# Designing a Minibinder for GrlR

The target is GrlR, a negative regulator of type III secretion from Xanthomonas euvesicatoria.

Target sequence: MNGIYSVDFIVSDVSDWGDGIITIYNGLFSGGDRAYTYHGRLSDEGGELKGKVIVRKWSAVTTSVHPGLDNYELDVSGTIVDGQLNFRGAVAGMPDLEIVGHLRTEILI

Starting binder sequence: PNYLYIVAKYEEDDEEKYFVNVIDLDDEELKAETFIYDYNEDLYVYVSSEGEVEYEEDLEDEYDKELLEIVEELVEEVLEERQ

Here is the predicted structure of the unmutated complex.
């Protein structure tokens, strides 16, 4: 699982996409996009990845696809299907807001 | 110190950013710190292992400033290879 991944995701209540870049190394999960950083840990439980990810707005640029959320926590789970990691994350404190997406491997480490 | 540096490039539209993970391989918890270089703004942002964000102009920790110097050199090497 160690590597660099591109990520594409959809927030459940919007029709638009986000995209970013993620590094995974021995359970560490770190990366970001044009406006936010992602930082957390994932555990591997028999091919199923689970963990918590902290999302922070790092850019002062006002172009964001996630309105109203500058700092939040995701409860993430995911599985590997055909060399792609599919995931979903539930936003803490907003149980109806879900992020769904996938990671595409750019380079394995 | 036994550090692993992982450089990941984010490029979309006119945005070009470099996410650099610095991992202390001797740390039992294997924590990582992240530096982000924003090419268009020519500035660095630090993200602590706890997820706290600091711009380079506000960075006070001397240890983190030393890491930033190394990160700057790595990014410059990547930029030169990019041509």
């Amino acid at each position: 699982m160690n590597g660099i991944y591109s990520v594409d995701f959809i927030v459940s209540d919007v029709s638009d996409w986000g995209d970013g870049i993620i590094t995974i190394y021995n359970g560490l999960f770190s990366g970001g996009d044009r406006a936010y950083t992602y930082h957390g840990r994932l555990s591997d439980e028999g091919g199923e990845l689970k963990g918590k990810v902290i999302v922070r707005k790092w850019s002062a640029v006002t172009t964001s696809v996630h309105p109203g959320l500058d700092n939040y926590e995701l409860d993430v789970s995911g599985t590997i299907v055909d060399g792609q990691l599919n995931f979903r994350g539930a936003v803490a404190g907003m149980p109806d807001l879900e992020i769904v997406g996938h990671l595409r491997t750019e380079i394995l480490i | 110190p036994n550090y692993l540096y992982i450089v990941a490039k984010y490029e979309e539209d006119d945005e070009e950013k470099y996410f650099v993970n610095v991992i202390d391989l001797d740390d039992e918890e294997l924590k990582a710190e992240t530096f982000i270089y924003d090419y268009n703004e020519d500035l660095y942002v630090y993200v602590s292992s706890e997820g706290e964000v600091e711009y380079e102009e506000d960075l006070e920790d001397e240890y983190d400033k030393e890491l930033l110097e190394i990160v700057e050199e790595l990014v410059e090497e990547v930029l030169e290879e990019r041509q």

Every structure and binding effect described here is predicted by computation, and none is measured in a laboratory.

## 1. L4P/K9E/L30R

In the starting design, our first running best, Leu4 rests against target Tyr25, Lys9 grazes target Ile21, and Leu30 contacts target Tyr25 and Asn26. Is the L4P/K9E/L30R variant predicted to be a tighter or a looser binder?

Much looser, in the prediction, with no reliable placement on the target. Proline may disrupt the binder's first strand, and arginine may suit the aromatic patch poorly, but no single substitution can be blamed.

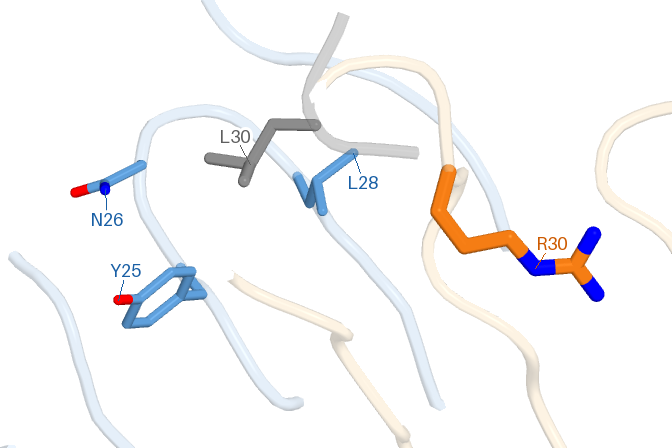
L30R overlaid on the earlier pose near target Tyr25, Asn26 and Leu28, with the old side chain gray, the new one orange and target residues blue. Each close-up shows one of several predicted models, with close polar atoms joined by dashes; the text goes by what most predictions agree on, which may be fewer bonds.

## 2. I36L/V47S/S49N

Binder Ile36 leans on target Trp58, Val47 skims target Thr37, and Ser49 makes a backbone hydrogen bond to target His39. Which word fits the predicted binding of I36L/V47S/S49N: stronger or weaker?

Weaker by far, and the modelled complex becomes uncertain. Losing two beta-branched residues, which favor strands, may loosen the binder's sheet, although the loop substitution could matter too.

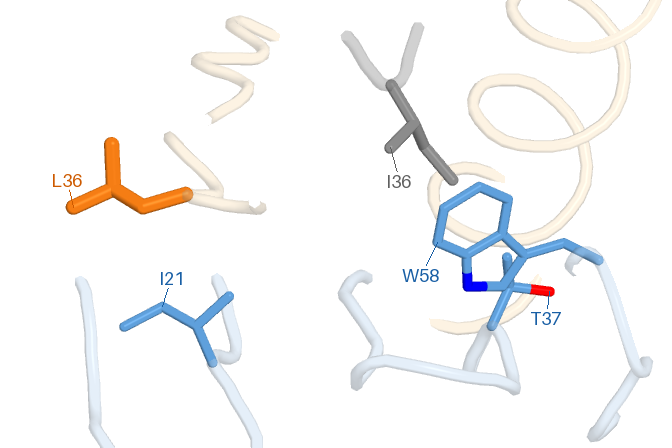
I36L overlaid on the earlier pose, with target Ile21, Thr37 and Trp58.

## 3. N21R/L30S/Y55M

Binder Asn21 hydrogen-bonds to target Thr23 and Ser30, Leu30 meets target Tyr25 and Asn26, and Tyr55 hydrogen-bonds to the backbone of target Trp58. Does N21R/L30S/Y55M strengthen predicted binding?

No, predicted binding gets much weaker, and no dependable arrangement emerges. Arginine is probably too long for asparagine's place, serine offers little nonpolar surface, and methionine lacks a hydroxyl. Any of these could contribute.

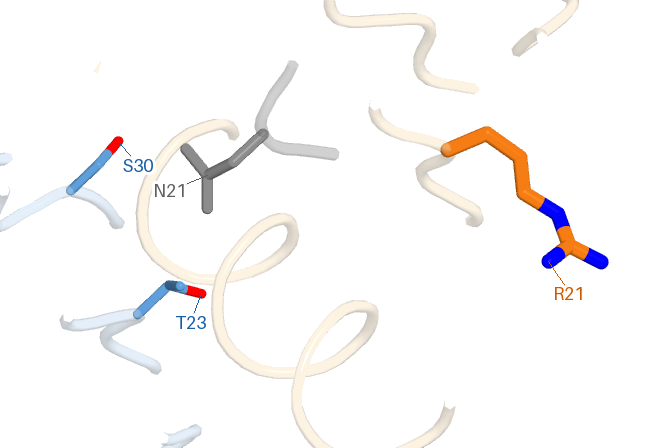
N21R overlaid on the earlier pose, with target Thr23 and Ser30.

## 4. Y10F

Tyr10, on the binder's first strand, hydrogen-bonds to target Asp19 and lies across target Asp19, Gly20, Ile21, Asp33 and Arg34. Relative to the running best, is Y10F modelled as tighter or looser?

It is modelled as looser. Phenylalanine touches only target Asp19 and Arg34, and the hydrogen bond is gone. Binder Glu12 gains a salt bridge to that arginine, apparently too little to make up for the missing hydroxyl.

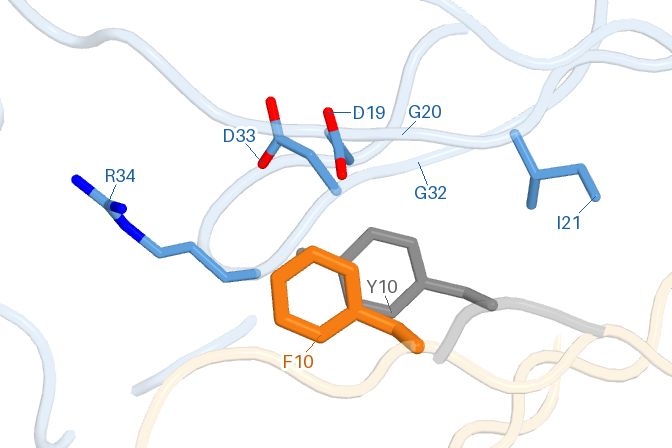
Y10F with target Asp19, Gly20, Ile21, Asp33 and Arg34.

## 5. E16I

Glu16, on the binder's second strand, has no consistent contact with the target. Pick the word for the E16I variant's computed binding: stronger or weaker?

Computed binding is stronger, and E16I joins the running best. Ile16 makes no steady contact either, but binder Leu30 now reaches target Leu28 and replaces binder Glu29 in a backbone hydrogen bond to target Arg41. Isoleucine's preference for strands may help indirectly by firming up the sheet.

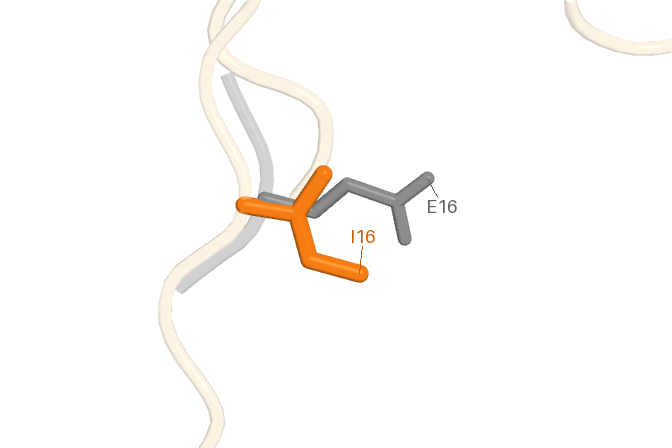
E16I, with no target residue close enough to draw.

## 6. Y3I

Tyr3, on the binder's first strand, also lacks a lasting target contact. Is Y3I expected to strengthen binding?

No, expected binding stays about the same, so Tyr3 remains. Ile3 finds no regular partner, though binder Tyr10 adds a hydrogen bond to target Arg34 and binder Asn21 settles against target Thr23. Tyrosine already suits a strand, perhaps leaving little to gain.

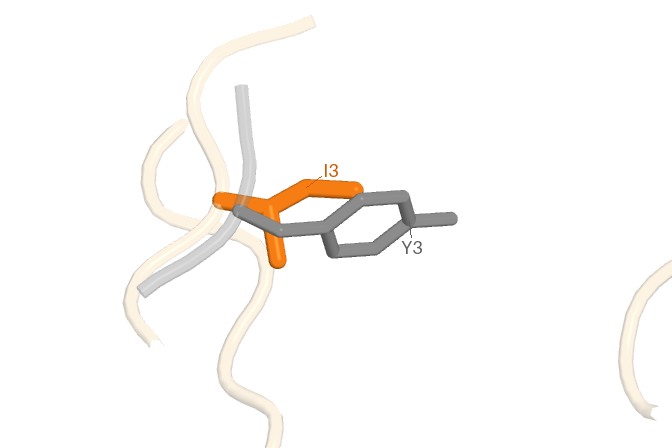
Y3I, with no target residue within drawing range.

## 7. Y55F

Tyr55, on the binder's fifth strand, now hydrogen-bonds to the backbone of target Trp58 and Ala60. Is Y55F predicted to bind more tightly or more loosely than the running best?

More loosely, by prediction. Phe55 holds no steady contact, and the binder sits differently on the target. Since only the hydroxyl is removed, its hydrogen bonds probably help fix the binder's position.

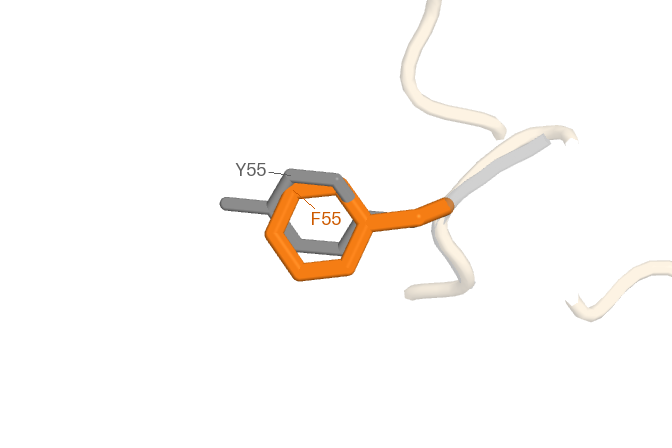
Y55F with the two binders superimposed and no target residue in range.

## 8. I6H

Ile6, on the binder's first strand, nestles among target Ile4, Thr23, Tyr25 and Ile109. Stronger or weaker: which describes the modelled binding of I6H?

Modelled binding is much weaker, and the binder cannot be placed with confidence. This patch is largely hydrophobic, so it probably offers poor compensation for burying histidine's polar nitrogens.

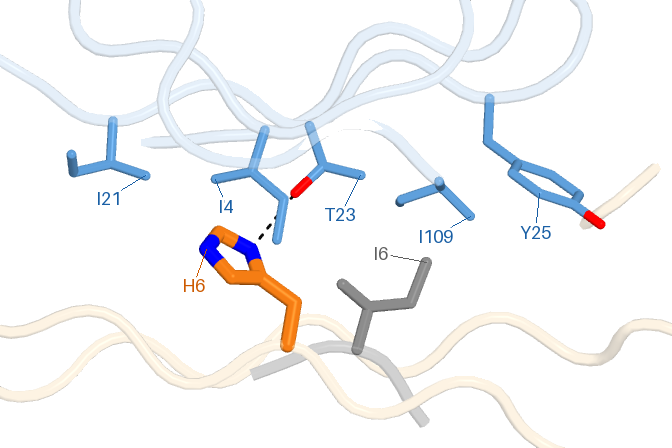
I6H with target Ile4, Ile21, Thr23, Tyr25 and Ile109.

## 9. Y55I

Return to binder Tyr55 and its hydrogen bonds to the backbone of target Trp58 and Ala60. Does Y55I strengthen computed binding?

No, computed binding gets far weaker. Ile55 has no stable target contact, and the binder adopts another pose. The drop exceeds that with phenylalanine, suggesting that the ring contributes as well as the hydroxyl.

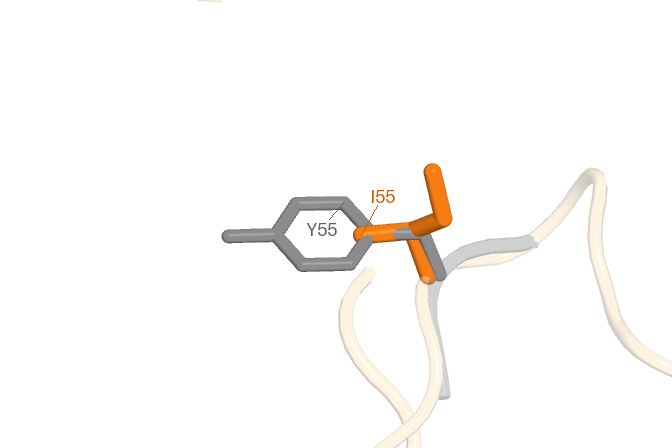
Y55I with the two binders superimposed and no target residue in range.

## 10. E15W

Glu15, on the binder's second strand, lies against target Arg34 and forms a salt bridge with it. Is the E15W variant predicted to be tighter or looser?

Neither; predicted affinity roughly matches the running best, which keeps Glu15. Trp15 contacts target Arg34 and Thr62, while binder Glu41 reaches target Val61. The added packing may offset the lost salt bridge.

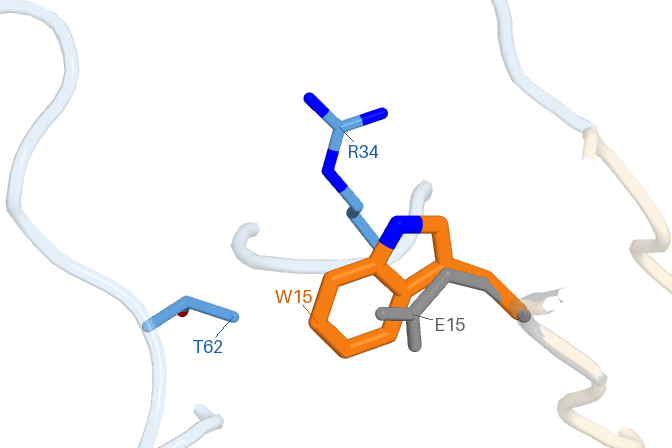
E15W with target Arg34 and Thr62.

## 11. K9L

Lys9, on the binder's first strand, only brushes target Ile21. Would you call the predicted binding of K9L stronger or weaker?

The prediction is stronger, and K9L is carried forward with E16I. Leu9 touches target Ile21 just as lightly, but binder Glu41 gains packing with target Val61, and binder Tyr55 with target Ala60. The benefit therefore looks indirect, perhaps arising from a better-seated sheet.

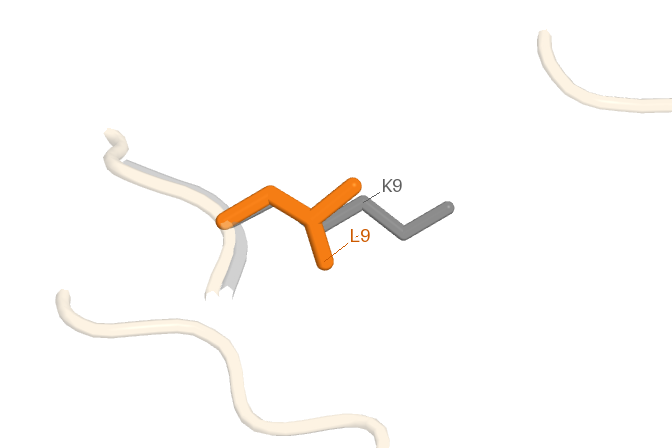
K9L, with no target residue close enough to draw.

## 12. Y55F

With Leu9 in place, binder Tyr55 rests on target Ala60 and hydrogen-bonds to the backbone of target Trp58 and Ala60. Does Y55F strengthen modelled binding in this setting?

No, modelled binding again gets weaker. Phe55 loses both hydrogen bonds and merely grazes target Trp58. Seeing this outcome in two backgrounds supports a role for the hydroxyl.

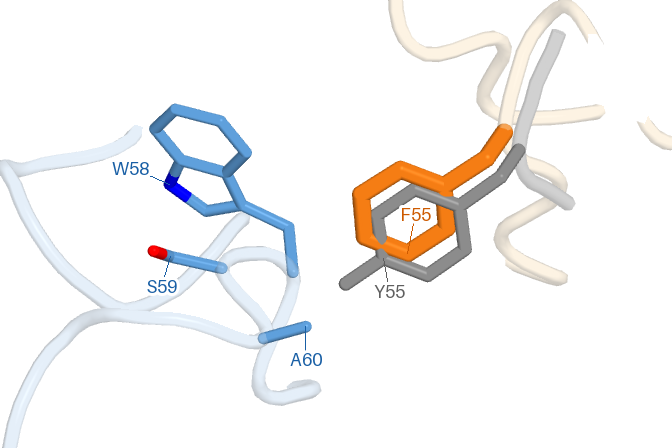
Y55F with target Trp58, Ser59 and Ala60.

## 13. L30Y

Leu30, in a binder loop, sits against target Tyr25 and Leu28 and makes a backbone hydrogen bond to target Arg41. Is L30Y computed to be tighter or looser than the running best?

It is computed to be looser. Tyr30 keeps the backbone bond but shifts its packing to target Asn26, and binder Ile6 loses touch with target Tyr25. The larger, more polar side chain seems to fit this hydrophobic patch less well.

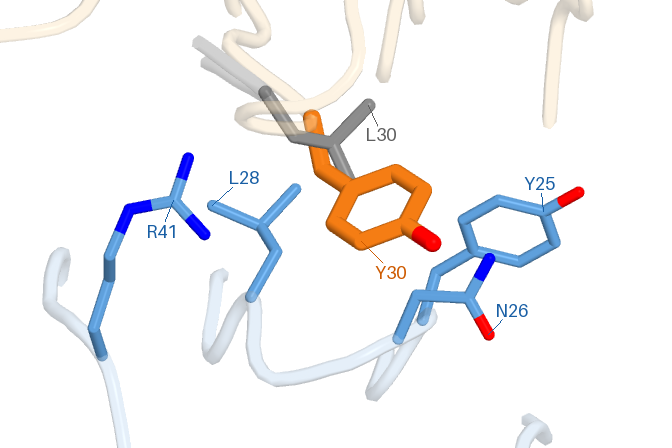
L30Y with target Tyr25, Asn26, Leu28 and Arg41.

## 14. E41R

Glu41, in another binder loop, touches target Val61. Pick the word for the E41R variant's expected binding: stronger or weaker?

Expected binding is much weaker. The new arginine finds no steady partner, and binder Tyr10 loses its hydrogen bond to target Asp19 and its packing with target Asp19 and Gly20. Despite contacts gained elsewhere, the charge reversal may unsettle the interface, though the contacts do not show how.

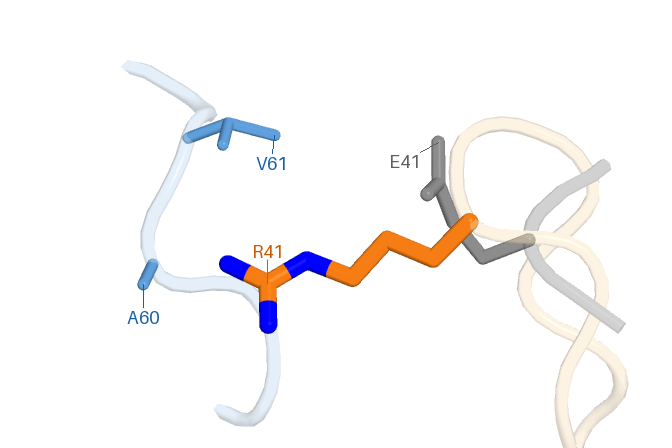
E41R with target Ala60 and Val61.

## 15. L9I/A32V/E52R

Binder Leu9 skims target Ile21, Ala32 lightly touches target Leu28 and His39, and Glu52 forms a salt bridge with target Arg56. Does L9I/A32V/E52R strengthen predicted binding?

No, predicted binding falls sharply, leaving no trustworthy picture of the complex. E52R could turn an attraction into a repulsion, and valine could crowd alanine's place, but their effects cannot be separated here.

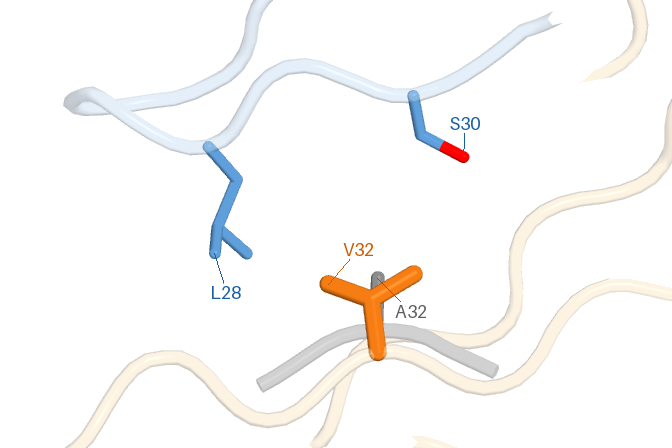
A32V overlaid on the earlier pose, with target Leu28 and Ser30.

## 16. Y10F

Binder Tyr10 now hydrogen-bonds to both Asp19 and Arg34 of the target, while covering them and target Gly20, Ile21 and Asp33. Is Y10F modelled as tighter or looser here?

Looser again, as modelled. Phe10 keeps most of the packing but loses the hydrogen bonds and its contact with target Asp19. With the ring's other contacts preserved, the hydroxyl is the likely difference.

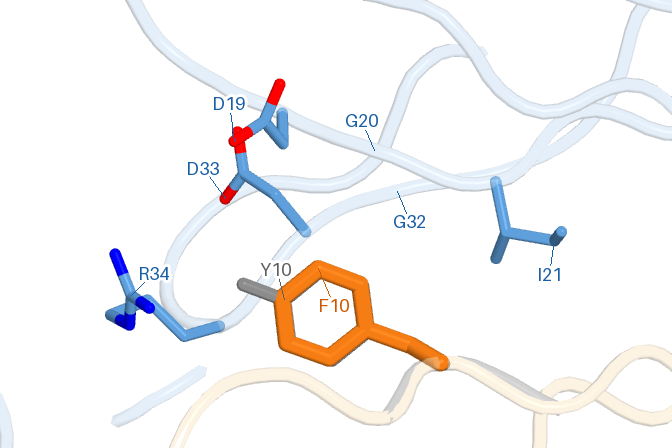
Y10F with target Asp19, Gly20, Ile21, Asp33 and Arg34.

## 17. A32P

Ala32, in the loop before the binder's third strand, makes glancing contact with target Leu28 and His39. Which word suits the computed binding of A32P: stronger or weaker?

Computed binding is far weaker. Pro32 has no lasting contact, and binder Ile6, Ile23 and Leu30 part from target Ile109, Leu28 and Tyr25, respectively. Proline's constrained backbone probably reshapes the loop and disturbs the hydrophobic cluster.

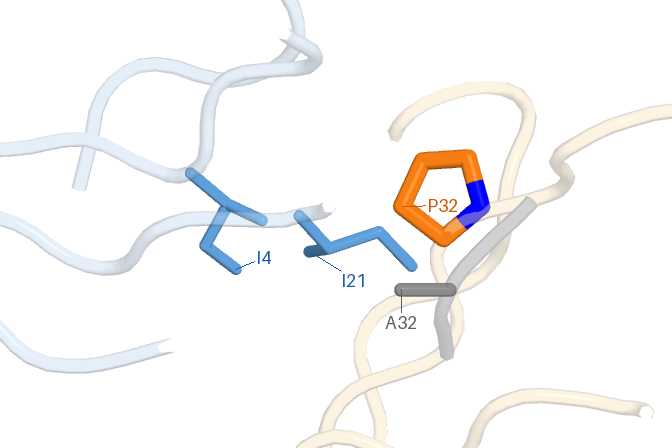
A32P with the two binders superimposed, beside target Ile4 and Ile21.

## 18. L30K/V45F/G51Q

Binder Leu30 contacts target Tyr25 and Leu28 and has a backbone hydrogen bond to target Arg41. Binder Val45 leans on target Trp58, and Gly51 brushes target Arg56. Is L30K/V45F/G51Q expected to strengthen binding?

No, expected binding gets much weaker. The binder is repositioned, with Lys30 and Phe45 lacking steady contacts and Gln51 just reaching target Glu106 and Ile107. Added charge, added bulk or the loss of glycine's flexibility could each be responsible.

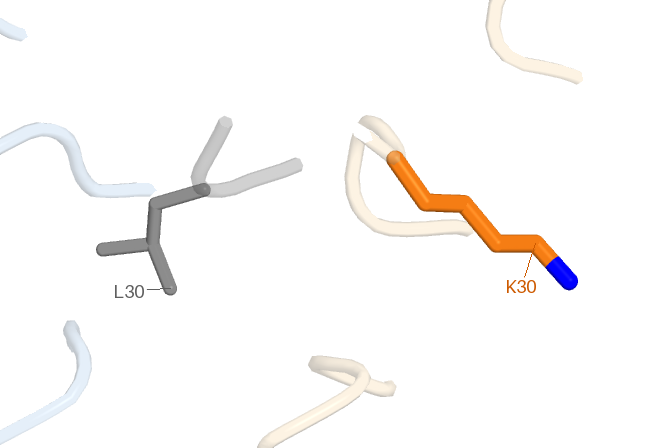
L30K with the two binders superimposed and no target residue in range.

## 19. E12R/K17I/I36V

Binder Glu12 lies against the similarly charged target Asp19, Lys17 contacts target Arg34 and Trp58, and Ile36 touches that same tryptophan. Is E12R/K17I/I36V predicted to be tighter or looser?

It is predicted to be tighter and becomes the running best. Arg12 forms a salt bridge with target Asp19 and reaches target Trp17, while Ile17 and Val36 keep their predecessors' partners. Binder Gly51 gains a backbone hydrogen bond to target Arg56, though some contacts lapse, including binder Glu41 with target Val61.

Replacing repulsion with attraction is a plausible reason, as is removing a positive charge beside target Arg34. Because the substitutions arrive together, none takes the credit alone.

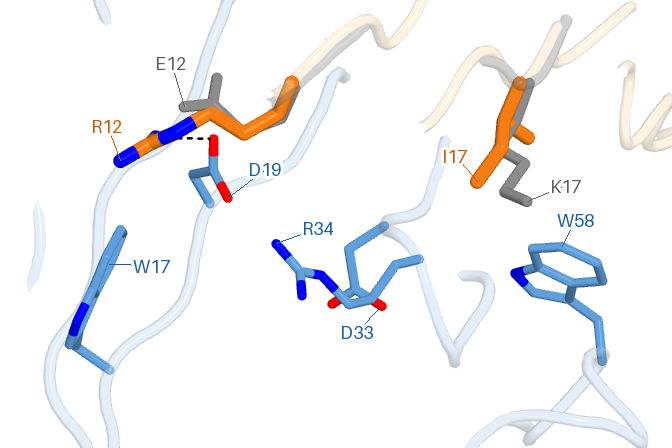
E12R and K17I with target Trp17, Asp19, Asp33, Arg34 and Trp58.

## What does GrlR want from a binder?

The best design overall carries K9L/E12R/E16I/K17I/I36V. It is predicted to bind much more strongly than the starting design, with a confidently modelled interface.

Final binder sequence: PNYLYIVALYERDDEIIYFVNVIDLDDEELKAETFVYDYNEDLYVYVSSEGEVEYEEDLEDEYDKELLEIVEELVEEVLEERQ

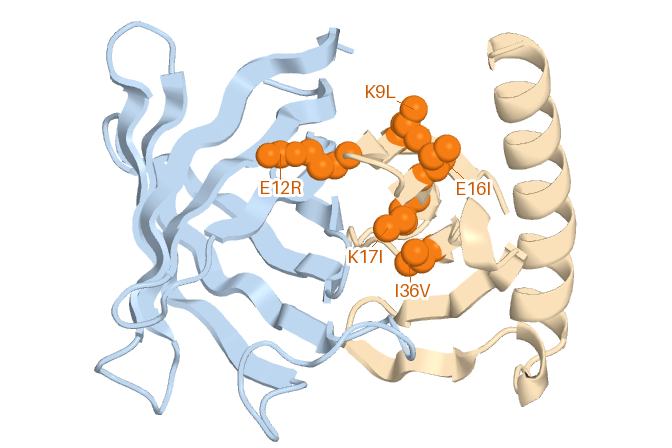
The whole final complex, with the target pale blue, the binder pale orange and side chains that differ from the start as orange spheres.

The predictions favor a sheet with a largely hydrophobic face. Binder Leu4, Ile6, Ile23, Leu25 and Leu30 gather around target Tyr25, while binder Ala8 and Phe19 cover target Ile21. Binder Ile17, Val36 and Val45 supply aliphatic side chains for target Trp58. Among these, only Ile6 and Leu30 are supported by single substitutions.

They also favor well-placed polar groups. Binder positions 10 and 55 prefer tyrosine, whose hydroxyl can bond to target Asp19 in the first case and to the backbone of target Trp58 and Ala60 in the second. Binder Asn21 bonds to target Thr23 and Ser30, and binder Arg12 complements target Asp19, though neither is tested alone. Binder position 15 accepts glutamate or tryptophan, and nonpolar residues at 9 and 16 help despite little direct contact.

The predictions argue against histidine at binder position 6, tyrosine at 30, proline at 32, arginine at 41, and removing the hydroxyl from either Tyr10 or Tyr55.